# Fitting a minibinder to a CesT family chaperone

How can a small protein cover exposed hydrophobic side chains while also accommodating the charges and backbone groups around them? That is the problem posed by this site, where a helix meets several strands on a CesT family type III secretion system chaperone from an unclassified Hydrogenophaga.

Target sequence: MRYAALMHKLFEQTQLDNCQGTARTPHFEVDGTIVGLIPKGDSGLVMYVDLGHQPGNEIQLLEYNARANDEVSGCFVVVPNSGKVAYRFDVPLDALERTPSLPAWLQARVNQARTALASA

Starting 64-residue minibinder: SLEPFVRAAYRYFMGAREPEDEPIDEAYMERTIAAAKEFMKRLGVTSEEDLEEFERQFKELVYQ

Here is the predicted structure of the unmutated complex.
Amino acid sequence: MRYAALMHKLFEQTQLDNCQGTARTPHFEVDGTIVGLIPKGDSGLVMYVDLGHQPGNEIQLLEYNARANDEVSGCFVVVPNSGKVAYRFDVPLDALERTPSLPAWLQARVNQARTALASA
Amino acid sequence: SLEPFVRAAYRYFMGAREPEDEPIDEAYMERTIAAAKEFMKRLGVTSEEDLEEFERQFKELVYQ
């Protein structure tokens, strides 16, 4: 399966610990931030970057989501059980298969999520 | 058009749900819609007609 092969490659390149707290959404740490990756269909992947609680920011996050129309820019989501906010990327697997450095890719996505939050 | 705002709210409130999650109960949906409408009002969508249409479109996305 392409997702499993990609996750094995990612763990090999990054030496990341896998968090078992949610059996369906494994979590690991990148640059001090919790990241989750899950399969989406047979050709995609969803990445969640944990941004923590964002009290008082809900309107700005929703305005950002309304303007964010392409798949690369992502969007803010709220986690129902905790009320924490994450930034969601929907990523085609073939794009990740062509990425020369998965650790650099992960760092860039975390940076992008942080920039989106700062600009919201 | 309400569509960008409906989509934005749908992604925010529903975007972390997984397919195996339990069905959405009515109380959770009522609280979610109330919260989403409050955000719409703060964004300037204040007419009752627009808020009712927002709710209809939001439910359509959730339940399709």

All structures here are modelled, and all binding effects are predicted from them rather than measured. Each design is made from, and compared with, the working design, meaning the best so far. Mutations carry forward only where stated.

## The loop and its flanking helices

Binder loop residue A16 rests against target V77 and V79, so what does A16G do? Predicted affinity increases, and the mutation is kept. G16 only skims the strands, but binder R17 and E18 reach target P80 and I38, respectively. Glycine's flexibility may let the loop settle better, despite a lost salt bridge between binder E20 and target R24.

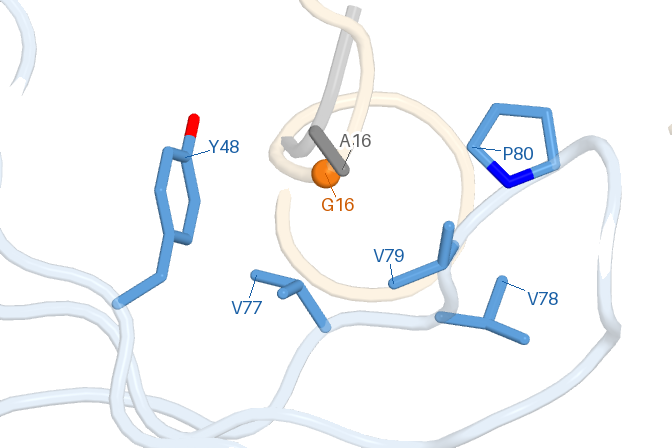
A16G, with the old side chain gray, the new orange, and target Y48 and V77 through P80 blue. In every panel, a dashed line is a polar contact in that particular model; the description keeps to bonds found in a majority of the models.

Binder R11 contacts target C75 and the A68 backbone, P19 grazes target I38, and L43 meets target I59 and E63. How does R11K/P19S/L43A fare? It is expected to enhance affinity and becomes the working design. K11 forms a salt bridge with target D70, while S19 and A43 make no lasting contact. Binder Y12 and F13 gain target E58 and L62, respectively, suggesting a better seating.

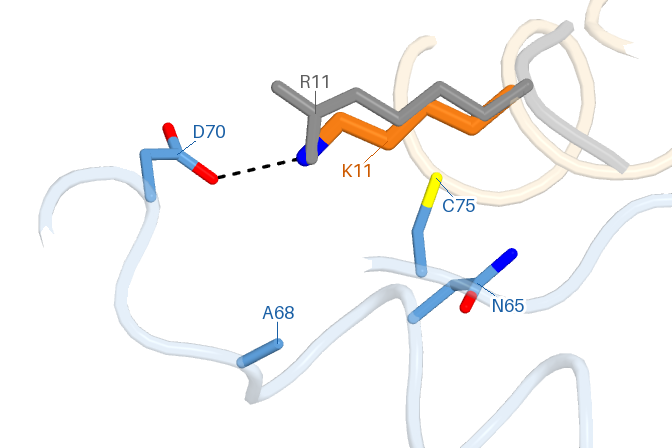
R11K beside target A68, D70 and C75.

What about E18L/Y28T, where binder E18 brushes target N81 and Y28 lies against target P80? Predicted affinity decreases. L18 finds target T25, I38 and Y48, but T28 disengages and binder K11 loses its salt bridge. Those losses may outweigh the added hydrophobic contact.

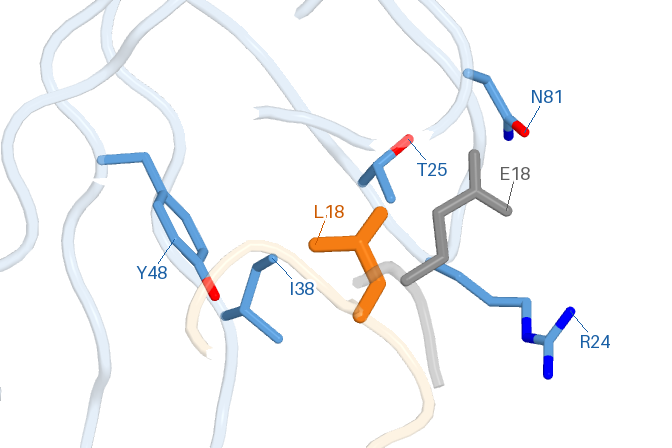
E18L near target T25, I38 and Y48.

## Along the target helix

Binder R7 pairs with target D70, F13 contacts target E58 and L62, and F39 covers target I59, L62 and E63. What follows from R7I/F13Y/F39A? Predicted affinity is about unchanged. Salt bridges to target D70 disappear and A39 retains only target E63, but gains elsewhere, including a backbone hydrogen bond from binder A8 to target N65, may compensate.

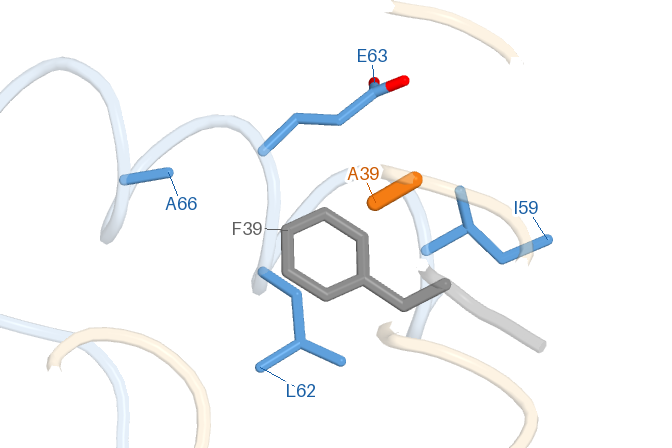
F39A opposite target I59, L62 and E63.

Does K11R matter, given that binder K11 contacts target D70 and C75? The design scores level with the working design. Arginine keeps both partners, so either positive side chain seems suitable.

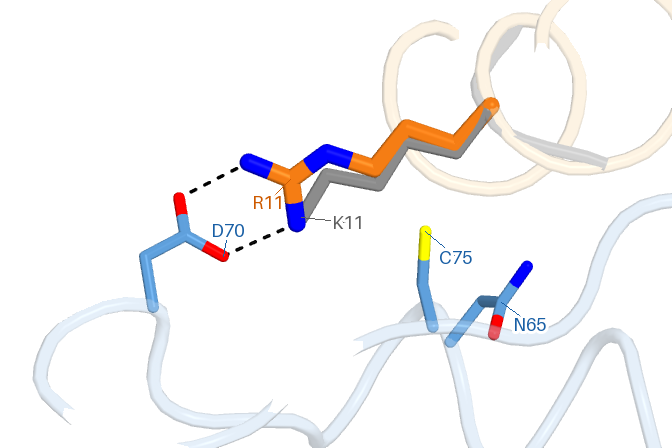
K11R with target N65, D70 and C75.

Binder A43 has no stable partner, so what happens with A43L? The reversal is expected to hurt. Leucine regains target I59 and E63, while binder Y12 loses target E58 and binder F13 loses target L62. Its bulk may shift the binder, which suggests that L43A contributes to the earlier improvement.

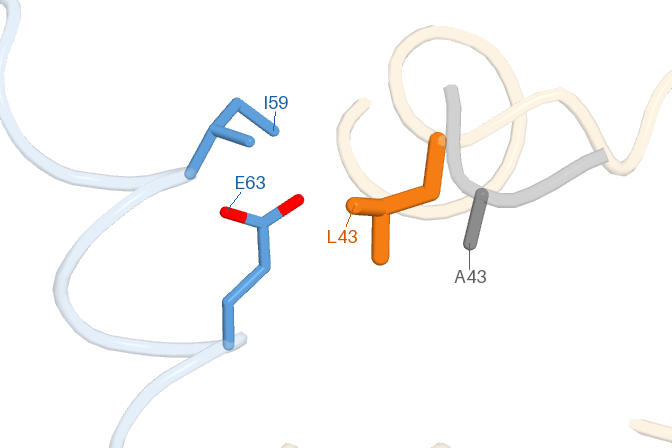
A43L facing target I59 and E63.

What comes of A9H/K11E/Y28L, when binder A9 lightly contacts target L62, K11 pairs with target D70, and Y28 meets target P80? Predicted affinity decreases sharply. H9 presses against target L62 and L28 against target V78, but the salt bridge is gone. Placing a negative charge near target D70 is a plausible cost, though not an isolated one.

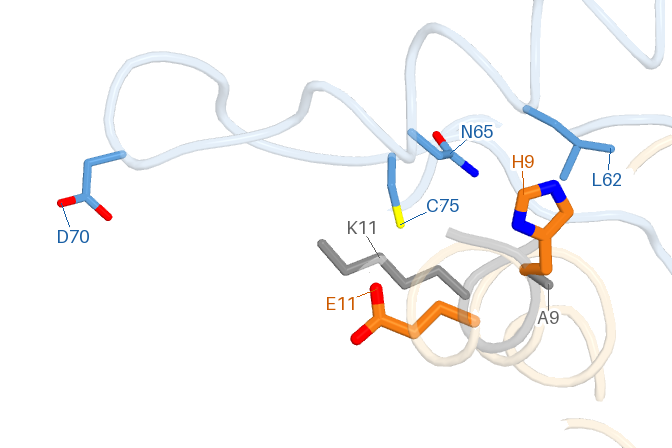
K11E and A9H near target L62, D70 and C75.

Binder A35 and E38 just reach target E58 and I59, respectively. What is the effect of A35S/E38D? Expected affinity hardly moves. S35 hydrogen-bonds to target E58, perhaps merely replacing bonds to water, and D38 stays peripheral.

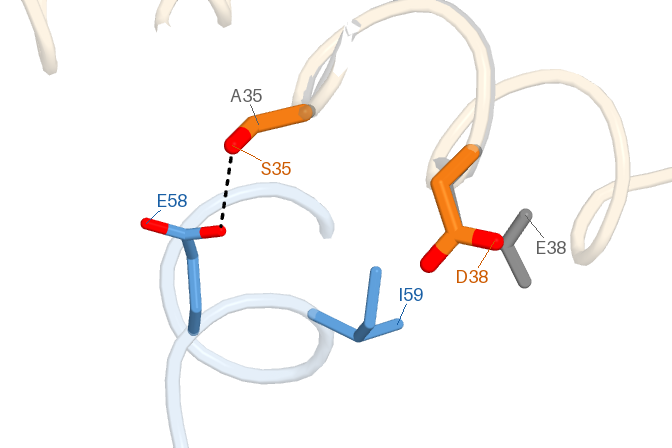
A35S/E38D beside target E58 and I59.

## Between helix and strands

Binder Y12 nestles among target E58, L61, L62, F76, V77 and V78, while E38 grazes target I59. How does Y12N/E38N compare? It is predicted to diminish binding. N12 preserves the backbone hydrogen bond with target V78 but otherwise contacts only target L62, and N38 engages target I59 more fully. Losing the ring's broad nonpolar coverage is the likely cost.

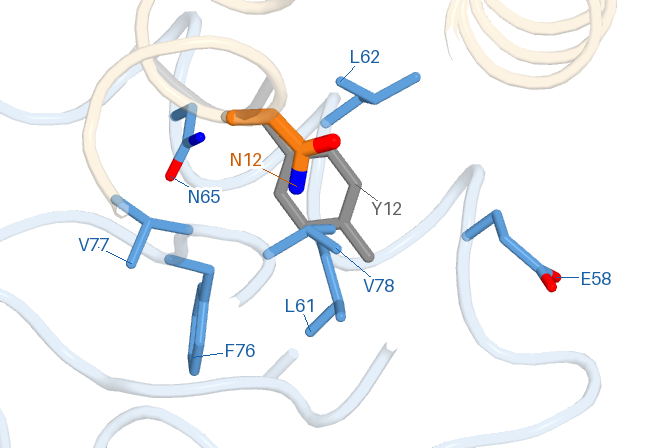
Y12N among target L61, L62, F76, V77 and V78.

And K11Y/Y12I/R17I, which replaces that same tyrosine along with the binder's partners for target D70 and P80? It scores far below the working design. The binder cannot be placed reliably in the model, so no contacts are available to explain the drop.

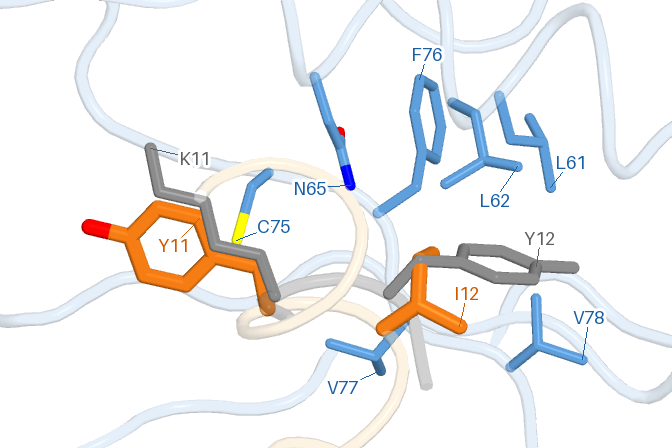
Y12I and K11Y with target L61, L62 and C75 through V78.

Binder R42 leans on target I59. Does reversing its charge with R42D matter? Predicted affinity stays about the same. D42 still touches target I59 despite the like charge of target E63 nearby; water may screen the repulsion.

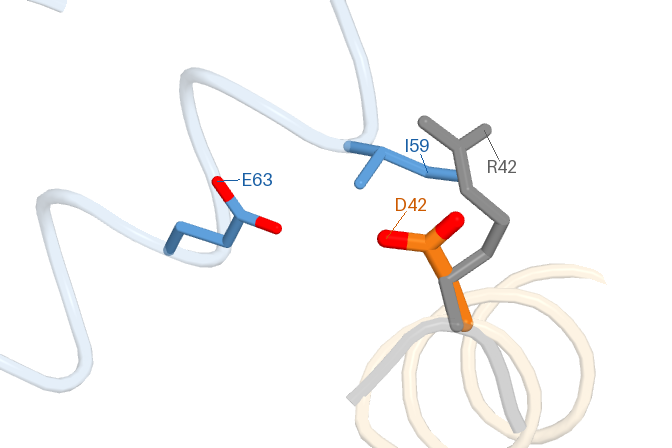
R42D near target I59 and E63.

Binder A8 sits against target N65 and A66, A9 skims target L62, and F13 meets target E58 and L62. Where does A8G/A9I/F13L lead? It is expected to reduce affinity greatly. G8 trades packing for a backbone hydrogen bond to target N65, I9 contacts target L62, and L13 only brushes target V78. Binder K11 also loses its salt bridge. Glycine and branched isoleucine may unsettle the binder's first helix.

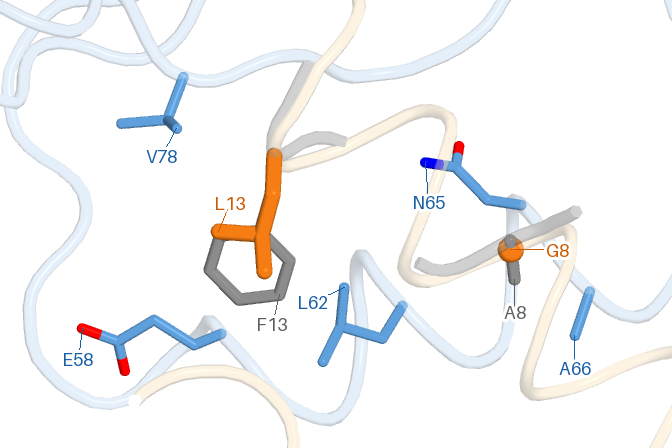
A8G and F13L with target E58, L62, N65 and A66.

What if binder R42, against target I59, becomes nonpolar through R42M? Predicted affinity decreases. Methionine keeps that contact, but binder Y12, F13 and F39 lose touch with target E58, L62 and E63, respectively. Since aspartate is tolerated, altered seating or lost polarity is a likelier cause than lost positive charge.

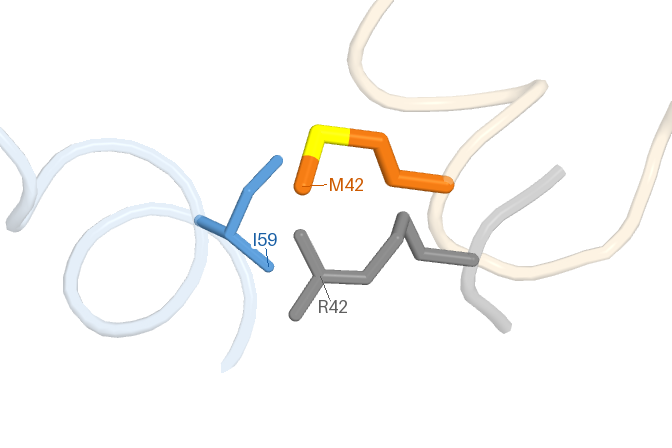
R42M beside target I59.

## Around the binder loop

Binder R17 lies along target P80, so what does R17G bring? A large decrease in predicted affinity. G17 makes only glancing contact with target Y48 and P80. Arginine's long side chain probably supplies useful packing against the proline ring, and glycine may also loosen the loop.

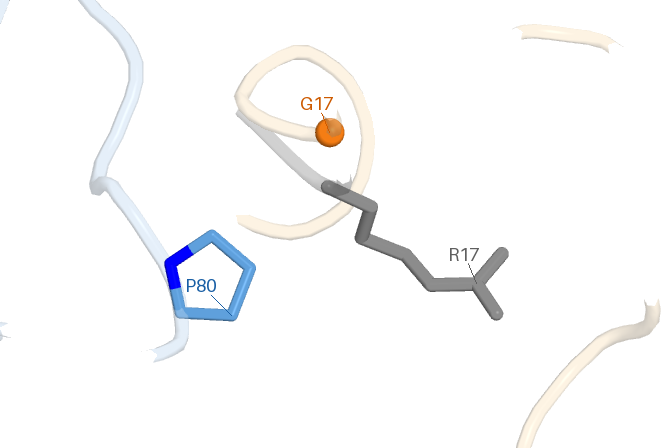
R17G next to target P80.

How about G15Q, where the binder's backbone hydrogen-bonds to target Y48 and R88? It is expected neither to help nor to hurt. Both bonds survive, and glutamine adds packing against target R88, possibly offsetting contacts lost elsewhere.

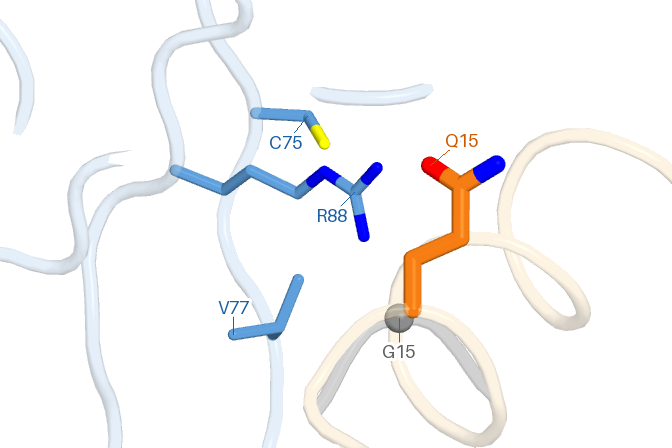
G15Q near target C75, V77 and R88.

## The binder's helical face

Binder P4 grazes target A66, K11 contacts target D70 and C75, and F39 covers target I59, L62 and E63. What results from P4A/K11R/F39H? It is predicted to diminish binding substantially. A4 remains marginal, R11 lacks the salt bridge, and H39 hydrogen-bonds to target E58 while touching target I59 and L62. K11R alone is neutral, so polar histidine against hydrophobic residues, or the proline's removal, may be responsible.

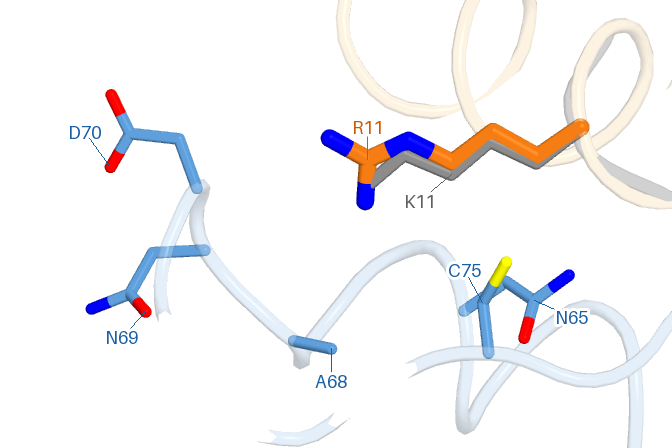
K11R among target N65, D70 and C75.

Binder R31 has no lasting partner, while F39 spans target I59, L62 and E63. What does R31H/F39A do? It is predicted to boost binding, and both mutations are kept. H31 rests against target E58 and hydrogen-bonds to it as A39 largely withdraws. Binder F5, A8 and Y28 gain interactions with target A66, N65 and V78, respectively. F39A also appears in a neutral design, which hints at a role for H31, but neither mutation is tested alone.

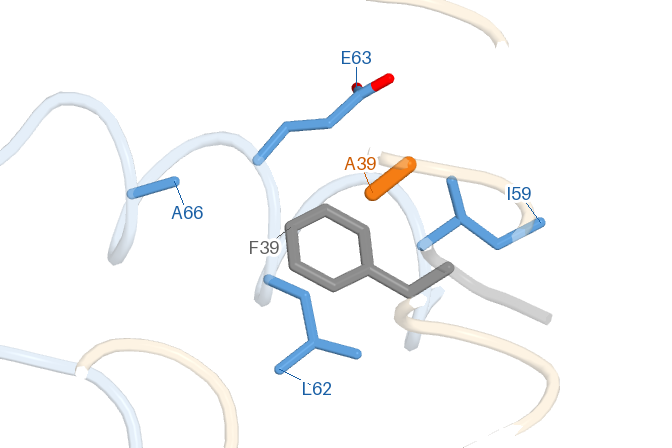
F39A facing target I59, L62, E63 and A66.

## The interface as a whole

The best design carries R11K/A16G/P19S/R31H/F39A/L43A, and its predicted affinity is far above that of the start.

Final sequence: SLEPFVRAAYKYFMGGRESEDEPIDEAYMEHTIAAAKEAMKRAGVTSEEDLEEFERQFKELVYQ

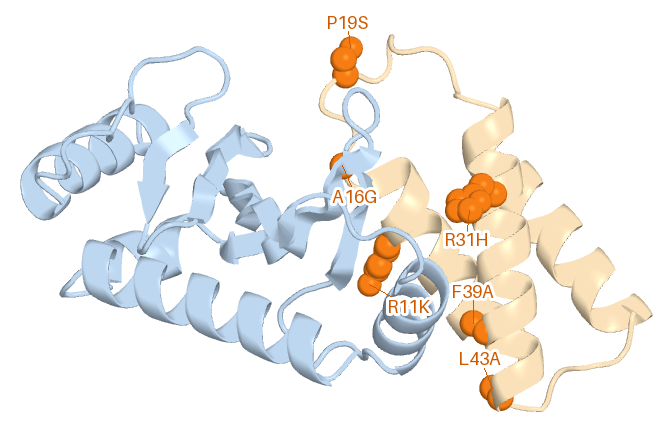
The final complex, with the target pale blue, the binder pale orange and changed side chains as orange spheres.

The predictions favor tyrosine at binder position 12, bridging the target's helix and strand, and arginine at 17 against target P80. Around these, they favor alanine at 8 against target N65 and A66, lysine or arginine at 11 near target C75 and D70, and glycine at 16. Position 15 bonds through its backbone and accepts glycine or glutamine.

On the binder's second helix, they favor tyrosine at 28, histidine at 31 together with alanine at 39, a charged residue at 42 and a small one at 43. They argue against glycine at 17, methionine at 42 and leucine at 43. Less certainly, because the mutations come in groups, they also disfavor an acidic residue at 11 and removal of the ring at 12 or 28.